How does a small helical protein grip a surface that is partly greasy and partly charged? The target, a DUF4376 domain-containing protein from an unclassified Roseivivax, offers a largely helical site where methionines, alanines and aromatic rings lie among glutamines and charged side chains. A binder has to cover the nonpolar parts without stranding polar groups away from water. All the structures and binding outcomes here are computational estimates, and none has been measured.

The target sequence is: MITVERAPEQKAKAAAQVATDVNARITLERDRRLASGASFNVIGIADPVPLTGRPSDQTVYLALLMQAQALKAALNDTATITLRDGANHIHELTPDQVLQLIGQGQAWFEAVMVTSWAMKDGTAPFEAGPPDDLTDDAHWPPVFPASMAQAAGRFQRATT

The starting design, a 79-residue minibinder, is: KKDDDDDDEYEAMYLFRKAVRKYLEAQLKKQKKNGTSSPDFTKKIYRKLFKKLKKFAKKNGLDHFFKDLNFIKYLVFKI

Co-folded model of the target and the binder:
């Protein structure tokens, strides 16, 4: 069998393809997490409200945000906006509750986007490159509120 | 850098929603400063916003947002 050594240009092309493939995997994992979404605490609602983040969901959230702003502009703090959450529970939210919920959802979405950019660009905390295991939750924004009492209650109830 | 992620629908939606949020926050600050509170003023702001967003979507190849923009417009002006 005759072995042919690669030219420098073919090596550079193969390396560029590997980098593009890694970025595509980062984007795919990012999008999976955005679509799955996260849960948020809302004043006046006992349990965290889960929101999914598919593009169609984000369109609905934009409409609800604009409705809440329109009601606030009309000085109407008591009319409610109907929201169906990611667990299919129906909420009647005040304009302030919608602003709080959607605002947290947007901040979480931004955190996921920023994480993916840091992985691709090699900025902190990924100066050594993207993680070997992109599916490790430790690299991504959390999907639950930081509530020790609520988290402890969930784990204790689930384990029995 | 845009060419590295050609079909990034989630990033496009993120940037779009961020721009809309910034615009709405600026209008809320103006309203608070001027003491203006009128449904008609709010509707004028939103008509101008939707016209700009429709042009933005067309220019940036986000034409599937036209359907979503019309749905958002319907929900907002239903109030």
């Amino acid at each position: 069998m005759i072995t042919v050594e690669r030219a420098p240009e073919q090596k550079a092309k193969a390396a560029a393809q590997v980098a593009t493939d890694v970025n595509a995997r980062i984007t795919l994992e990012r999008d999976r997490r955005l679509a799955s979404g996260a849960s948020f605490n809302v004043i006046g609602i006992a349990d965290p409200v889960p929101l999914t983040g598919r593009p169609s969901d984000q369109t609905v959230y934009l409409a609800l945000l604009m409705q809440a702003q329109a009601l606030k502009a009309a000085l109407n703090d008591t009319a409610t906006i109907t929201l169906r959450d990611g667990a299919n529970h129906i909420h009647e939210l005040t304009p302030d509750q919608v602003l709080q919920l959607i605002g947290q959802g947007q901040a979480w979405f931004e955190a996921v986007m920023v994480t993916s950019w840091a992985m691709k660009d090699g900025t902190a905390p990924f100066e050594a490159g993207p993680p070997d295991d992109l599916t490790d939750d430790a690299h991504w924004p959390p999907v639950f509120p930081a509530s020790m009492a609520q988290a402890a209650g969930r784990f204790q109830r689930a384990t029995t | 850098k845009k060419d590295d992620d050609d079909d990034d629908e989630y990033e496009a939606m993120y940037l779009f929603r961020k721009a809309v949020r910034k615009y709405l926050e600026a209008q809320l600050k103006k309203q608070k400063k001027n003491g203006t509170s009128s449904p008609d003023f709010t509707k004028k702001i939103y008509r101008k916003l939707f016209k700009k967003l429709k042009k933005f979507a067309k220019k940036n190849g986000l034409d599937h947002f036209f359907k979503d923009l019309n749905f958002i417009k319907y929900l907002v002006f239903k109030i």

Each round makes one or more swaps in the current lead, the best design up to that point, and is judged against it.

What does D8S+Y14V+R17E do to the starting design? Computed binding goes down. Beforehand, the binder's loop residue D8 forms a salt bridge with target R30. On binder helix 2, Y14 lies against target F109, E110, M113 and W117 and hydrogen-bonds to E110, while R17 hydrogen-bonds to target Q58 and touches L62. The variant has no reliable pose, so its contacts are unknown. Removing a charge pair, shrinking a ring and reversing a charge could each be costly, and the starting design remains the lead.

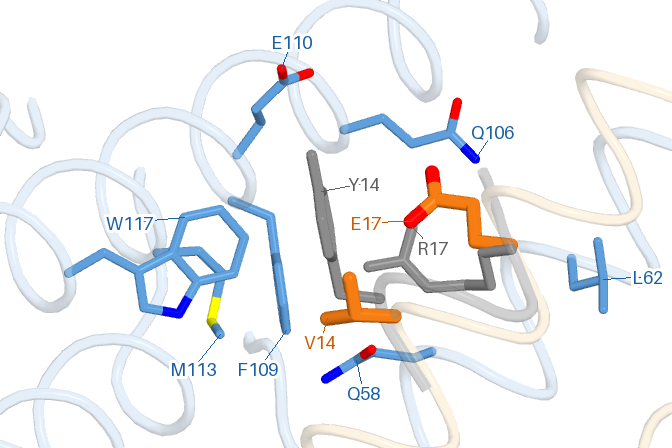
Y14V and R17E, laid onto the earlier pose near target Q58, L62, F109, E110, M113 and W117, with old side chains gray, new ones orange and target residues blue. Only one of the repeated predictions is pictured each time, with dashes for its possible hydrogen bonds; some don't hold up in repeat predictions, and the text doesn't count them.

How does Y10P+E11Q+F16Y, all on helix 2, fare? By the model, this variant is less likely to bind. In the lead, binder Y10 rests on target D31, L34, P55 and F109, binder E11 meets target M113 and W117, and binder F16 grazes target L62. The variant again cannot be placed with confidence. Proline removes a broad ring and a backbone hydrogen-bond donor, which makes it a plausible culprit, though it is not tested alone.

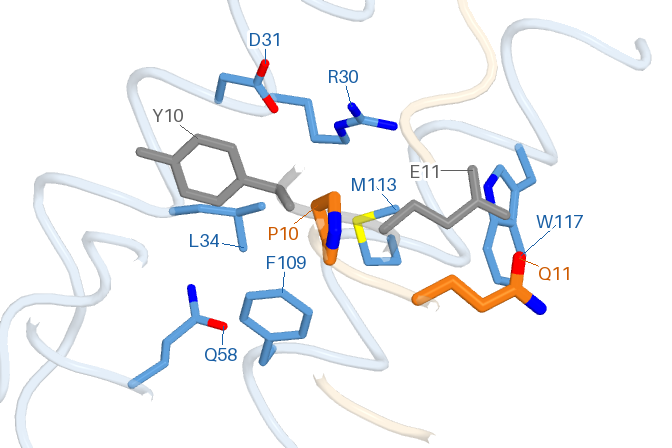
Y10P and E11Q among target R30, D31, L34, F109, M113 and W117.

What about R17Q by itself? It is predicted to be helpful. Binder R17 hydrogen-bonds to target Q58 and touches L62; glutamine gives up L62 but bonds to both Q58 and target Q106. Its neutral amide can donate and accept hydrogen bonds, which may suit a spot between target glutamines better than a long, charged arginine. Elsewhere, binder M13 and F65 reach target P55, while binder E11 loses target W117. R17Q is carried forward.

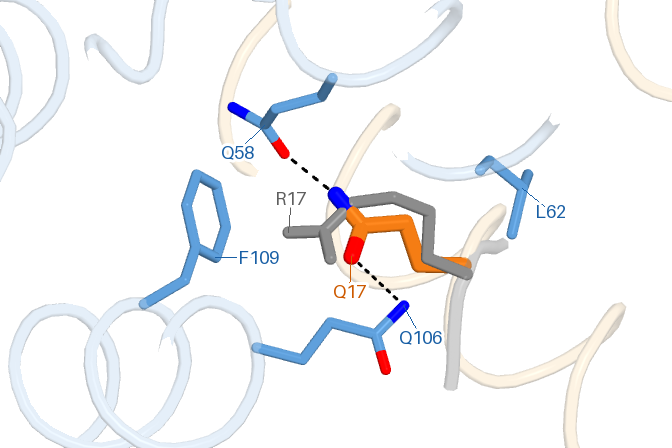
R17Q with target Q58, L62, Q106 and F109.

Does Y10F+L49Y+F66T alter the picture? Computed binding stays about level, so the lead is unchanged. Binder F10 keeps the tyrosine's contacts and adds target A35, suggesting that the ring matters more than its hydroxyl. On binder helix 3, L49 touches target M66, whereas Y49 finds no steady partner. On helix 4, F66 only brushes target T59, and T66 makes no lasting contact. Gains and losses could be cancelling.

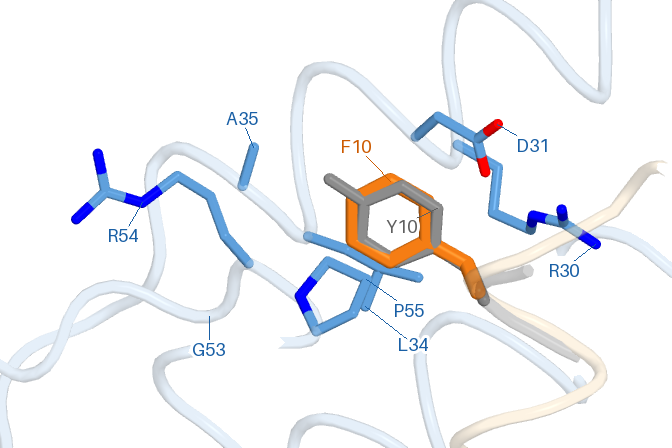
Y10F beside target D31, L34, A35, R54 and P55.

And L75T, on helix 4? The swap is predicted to be harmless, with no gain to justify keeping it. The backbone of binder L75 hydrogen-bonds to target Q67, while T75 has no steady contact. Nearby, binder I79 loses target L71 and binder F77 picks up target M66. This end of the binder seems able to trade contacts at little cost.

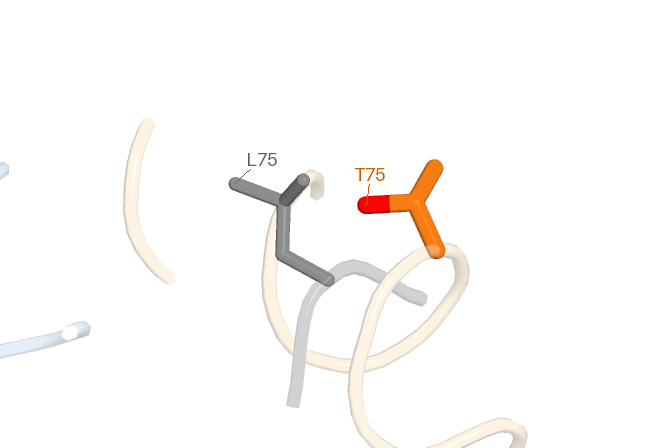
L75T, with the old binder laid onto the new pose and no target residue close enough to be drawn.

What follows from F66N? Computed binding goes up sharply, and the variant becomes the current lead. Binder F66, on helix 4, hardly reaches target T59, and asparagine has no steady target contact, so direct contacts do not explain the gain. Elsewhere, binder F65 leaves target P55 and S56, binder E9 meets P55, and binder Q17 settles against target L62 and F109. The effect may come from how the binder's helices sit, although the earlier variant containing T66 shows no comparable gain.

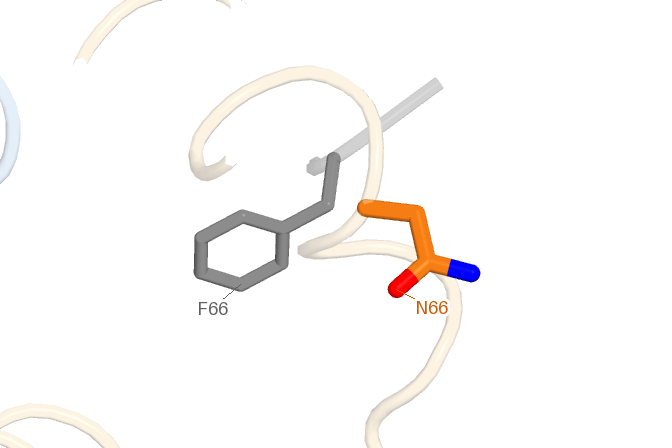
F66N, with the old binder laid onto the new pose and no target residue near enough to show.

How does the model respond to Y46F, on helix 3? The swap is expected to enhance affinity. Binder Y46 lies on target M66 and A70 and hydrogen-bonds to their backbone. Phenylalanine cannot make those bonds, but it keeps the packing and adds target Q69. A plausible reading is that this largely nonpolar patch rewards a well-seated ring more than a hydroxyl, which must shed water to bind. Y46F joins the lead.

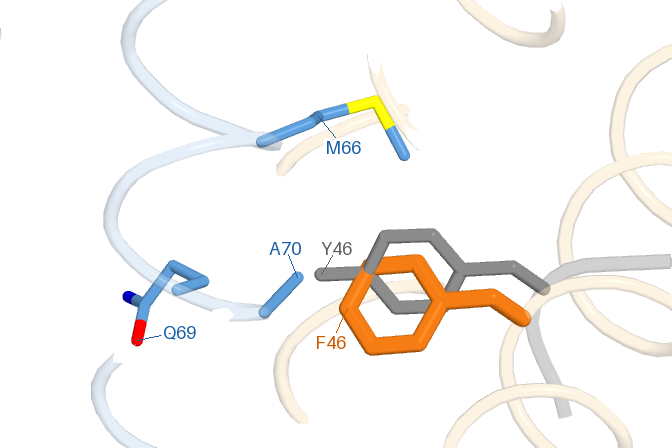
Y46F against target M66, Q69 and A70.

What happens with D68K, on helix 4? The design becomes far less likely to bind, by the model. Binder D68 sits against target T59 and hydrogen-bonds to it, while lysine only skims target P55, S56 and T59. Binder F46 also loses target Q69. A short carboxylate can accept a hydrogen bond from threonine, which a long, positive lysine cannot, and the charge reversal may add to the damage. D68 stays.

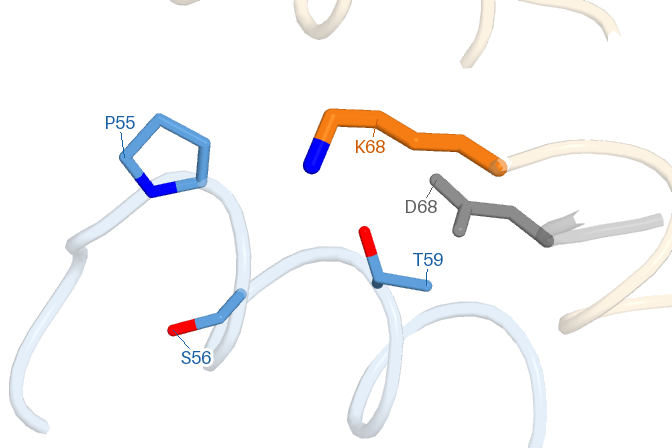
D68K near target P55, S56 and T59.

Where does R21Q+T42V+F71W leave the design? Computed binding goes up, and all three swaps are kept. On helix 2, binder R21 merely rests on target Q106, whereas Q21 hydrogen-bonds to it. On helix 3, T42 grazes target A70 and A73, while the similarly sized but nonpolar valine packs against both and A74. On helix 4, F71 touches target T59, and the larger tryptophan extends over V60 and A63 too. Each change makes chemical sense, but none can claim the credit alone.

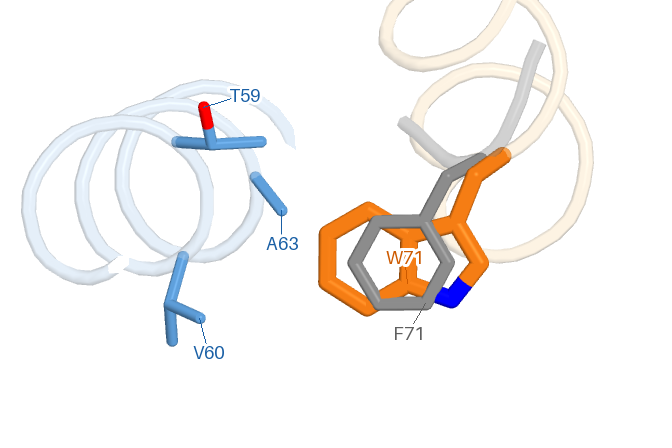
F71W with target T59, V60 and A63.

Is anything changed by S37N, in a binder loop? Predicted affinity hardly moves, and serine stays. Both side chains hydrogen-bond to the backbone of target A73 and touch target L75, though asparagine loses target A74. Either small polar residue appears adequate here.

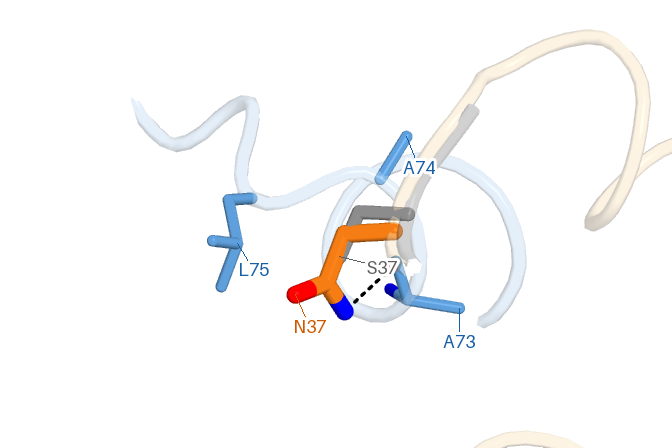
S37N beside target A73, A74 and L75.

What about K1S, at the binder's N-terminus? The model finds it about as likely to bind as the lead, which is retained. Neither lysine nor serine makes steady contact with the target, consistent with a position outside the interface.

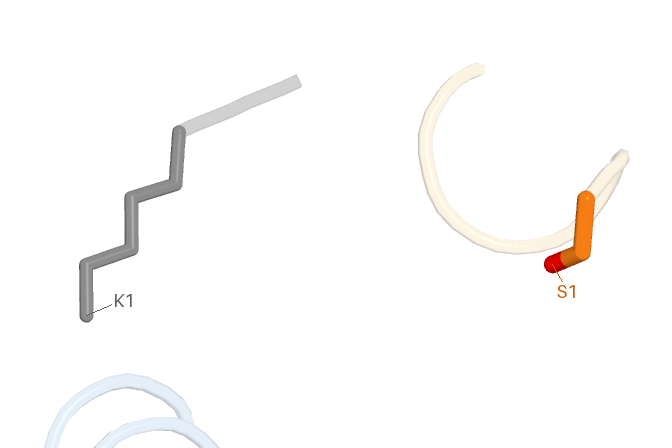
K1S, with the old binder laid onto the new pose and no target residue within drawing range.

How does Y10M+Y14N+V42F turn out? It is expected to reduce affinity greatly, and is dropped. In the lead, binder Y10 covers target D31, L34, R54 and P55, binder Y14 covers the target patch around F109 and W117, and binder V42 fits against the target alanines. The variant yields no trustworthy pose. Stripping both rings from helix 2 probably sacrifices much packing, and phenylalanine may be too bulky at binder position 42, but these effects cannot be separated.

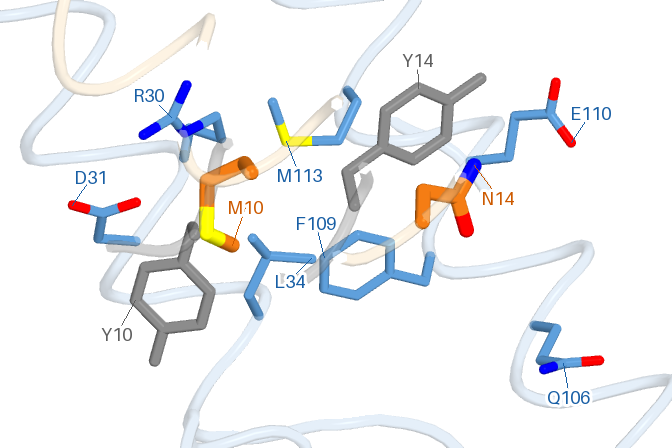
Y10M and Y14N near target D31, L34, F109, E110 and M113.

What does D8W do in the loop before helix 2? The swap is predicted to be very harmful. Binder D8 pairs with target R30, despite the like charge of target D31 nearby, while tryptophan finds no steady contact. Binder D7 takes over the salt bridge, yet binder M13, F16 and S37 lose packing on target F109, L62 and A74, respectively. This suggests that the position of the acid matters, since its neighbour does not make up for it. The lead keeps D8.

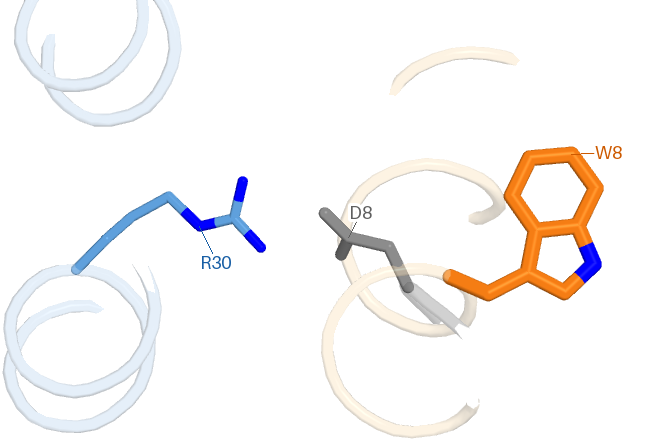
D8W and target R30.

What comes of D3F+Y14F+N66F? By the model, the variant is less likely to bind, so it is set aside. Binder position 3, on helix 1, and position 66 lack steady target contacts both before and after. Binder F14 still lies on target F109, E110 and W117, but loses M113 and the hydrogen bond to E110. Binder W71 also comes away from target T59, V60 and A63. Both the missing hydroxyl and the reversal of the earlier F66N swap are reasonable suspects.

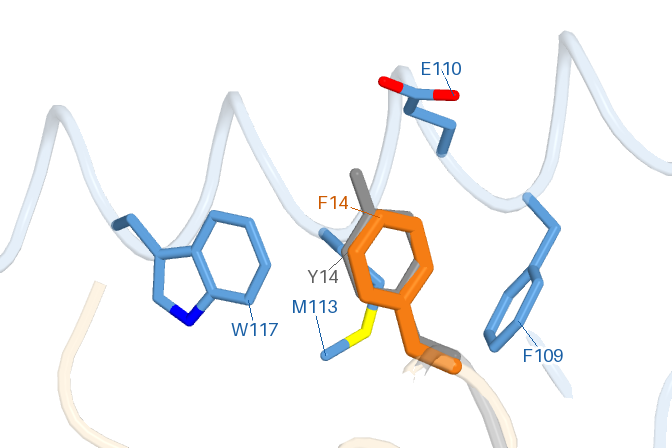
Y14F against target F109, E110, M113 and W117.

How does Q21L, on helix 2, compare? Computed binding is essentially unchanged, and Q21 remains. Leucine replaces the hydrogen bond to target Q106 with packing on the same residue, while binder L49 regains target M66. That hydrogen bond therefore looks dispensable.

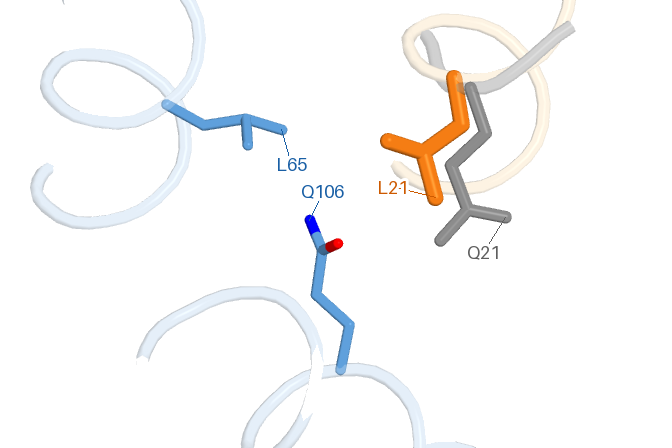
Q21L near target L65 and Q106.

And F46M, on helix 3? It is expected to reduce affinity. Binder F46 spans target Q69 and A70 in the current lead, but methionine holds only A70. Both side chains are nonpolar, so the broad, rigid ring probably covers this surface better than a flexible chain does. Phenylalanine stays.

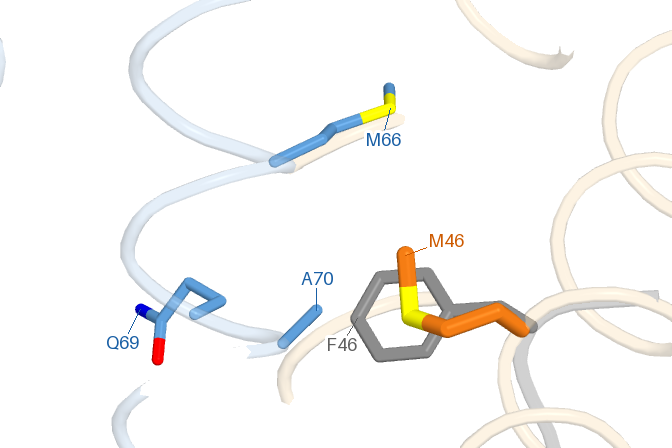
F46M with target M66, Q69 and A70.

What is the result of E11R+Y14F+F16E, all on helix 2? Computed binding goes down steeply, leaving the lead in place. Binder E11 lightly touches target M113 and W117, and arginine brushes only M113. Binder F14 again loses target M113 and the bond to E110. Binder F16 packs on target L62, which glutamate scarcely reaches, and a charge is a poor partner for leucine. Farther along the binder, L28 and Q31 lose target Q69 and A73, respectively. The blame cannot be assigned to any one swap.

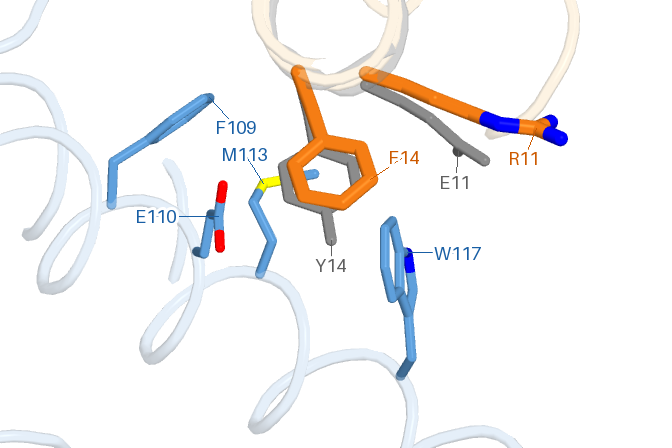
Y14F and E11R near target F109, E110, M113 and W117.

The best design overall carries R17Q+R21Q+T42V+Y46F+F66N+F71W. It has a confidently modelled interface and is predicted to be far more likely to bind than the starting design.

Its sequence is: KKDDDDDDEYEAMYLFQKAVQKYLEAQLKKQKKNGTSSPDFVKKIFRKLFKKLKKFAKKNGLDHFNKDLNWIKYLVFKI

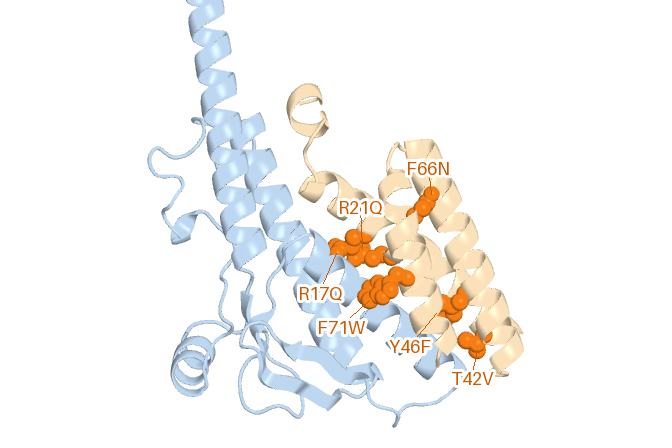
The whole final complex, with the target pale blue, the binder pale orange and side chains that differ from the start shown as orange spheres.

For this target, the predictions favor short acids at binder positions 8 and 68, facing target R30 and T59, and glutamine over arginine at binder position 17, near target Q106 and F109. They favor phenylalanine at binder position 46, over target Q69 and A70, and asparagine over phenylalanine at binder position 66, apparently for indirect reasons. Evidence from combined swaps also points, less firmly, to a ring at binder position 10 against target L34 and P55, tyrosine at 14 bonding to target E110, and a nonpolar side chain at 16 against target L62. The same caution applies to valine at binder position 42, on the target's alanines, and tryptophan at 71, over target T59, V60 and A63.

Binder positions 1, 21, 37 and 75 tolerate the alternatives tried. The modelled results argue against tryptophan at binder position 8, lysine at 68 and methionine at 46, and more tentatively against removing the rings of helix 2 or putting proline into it.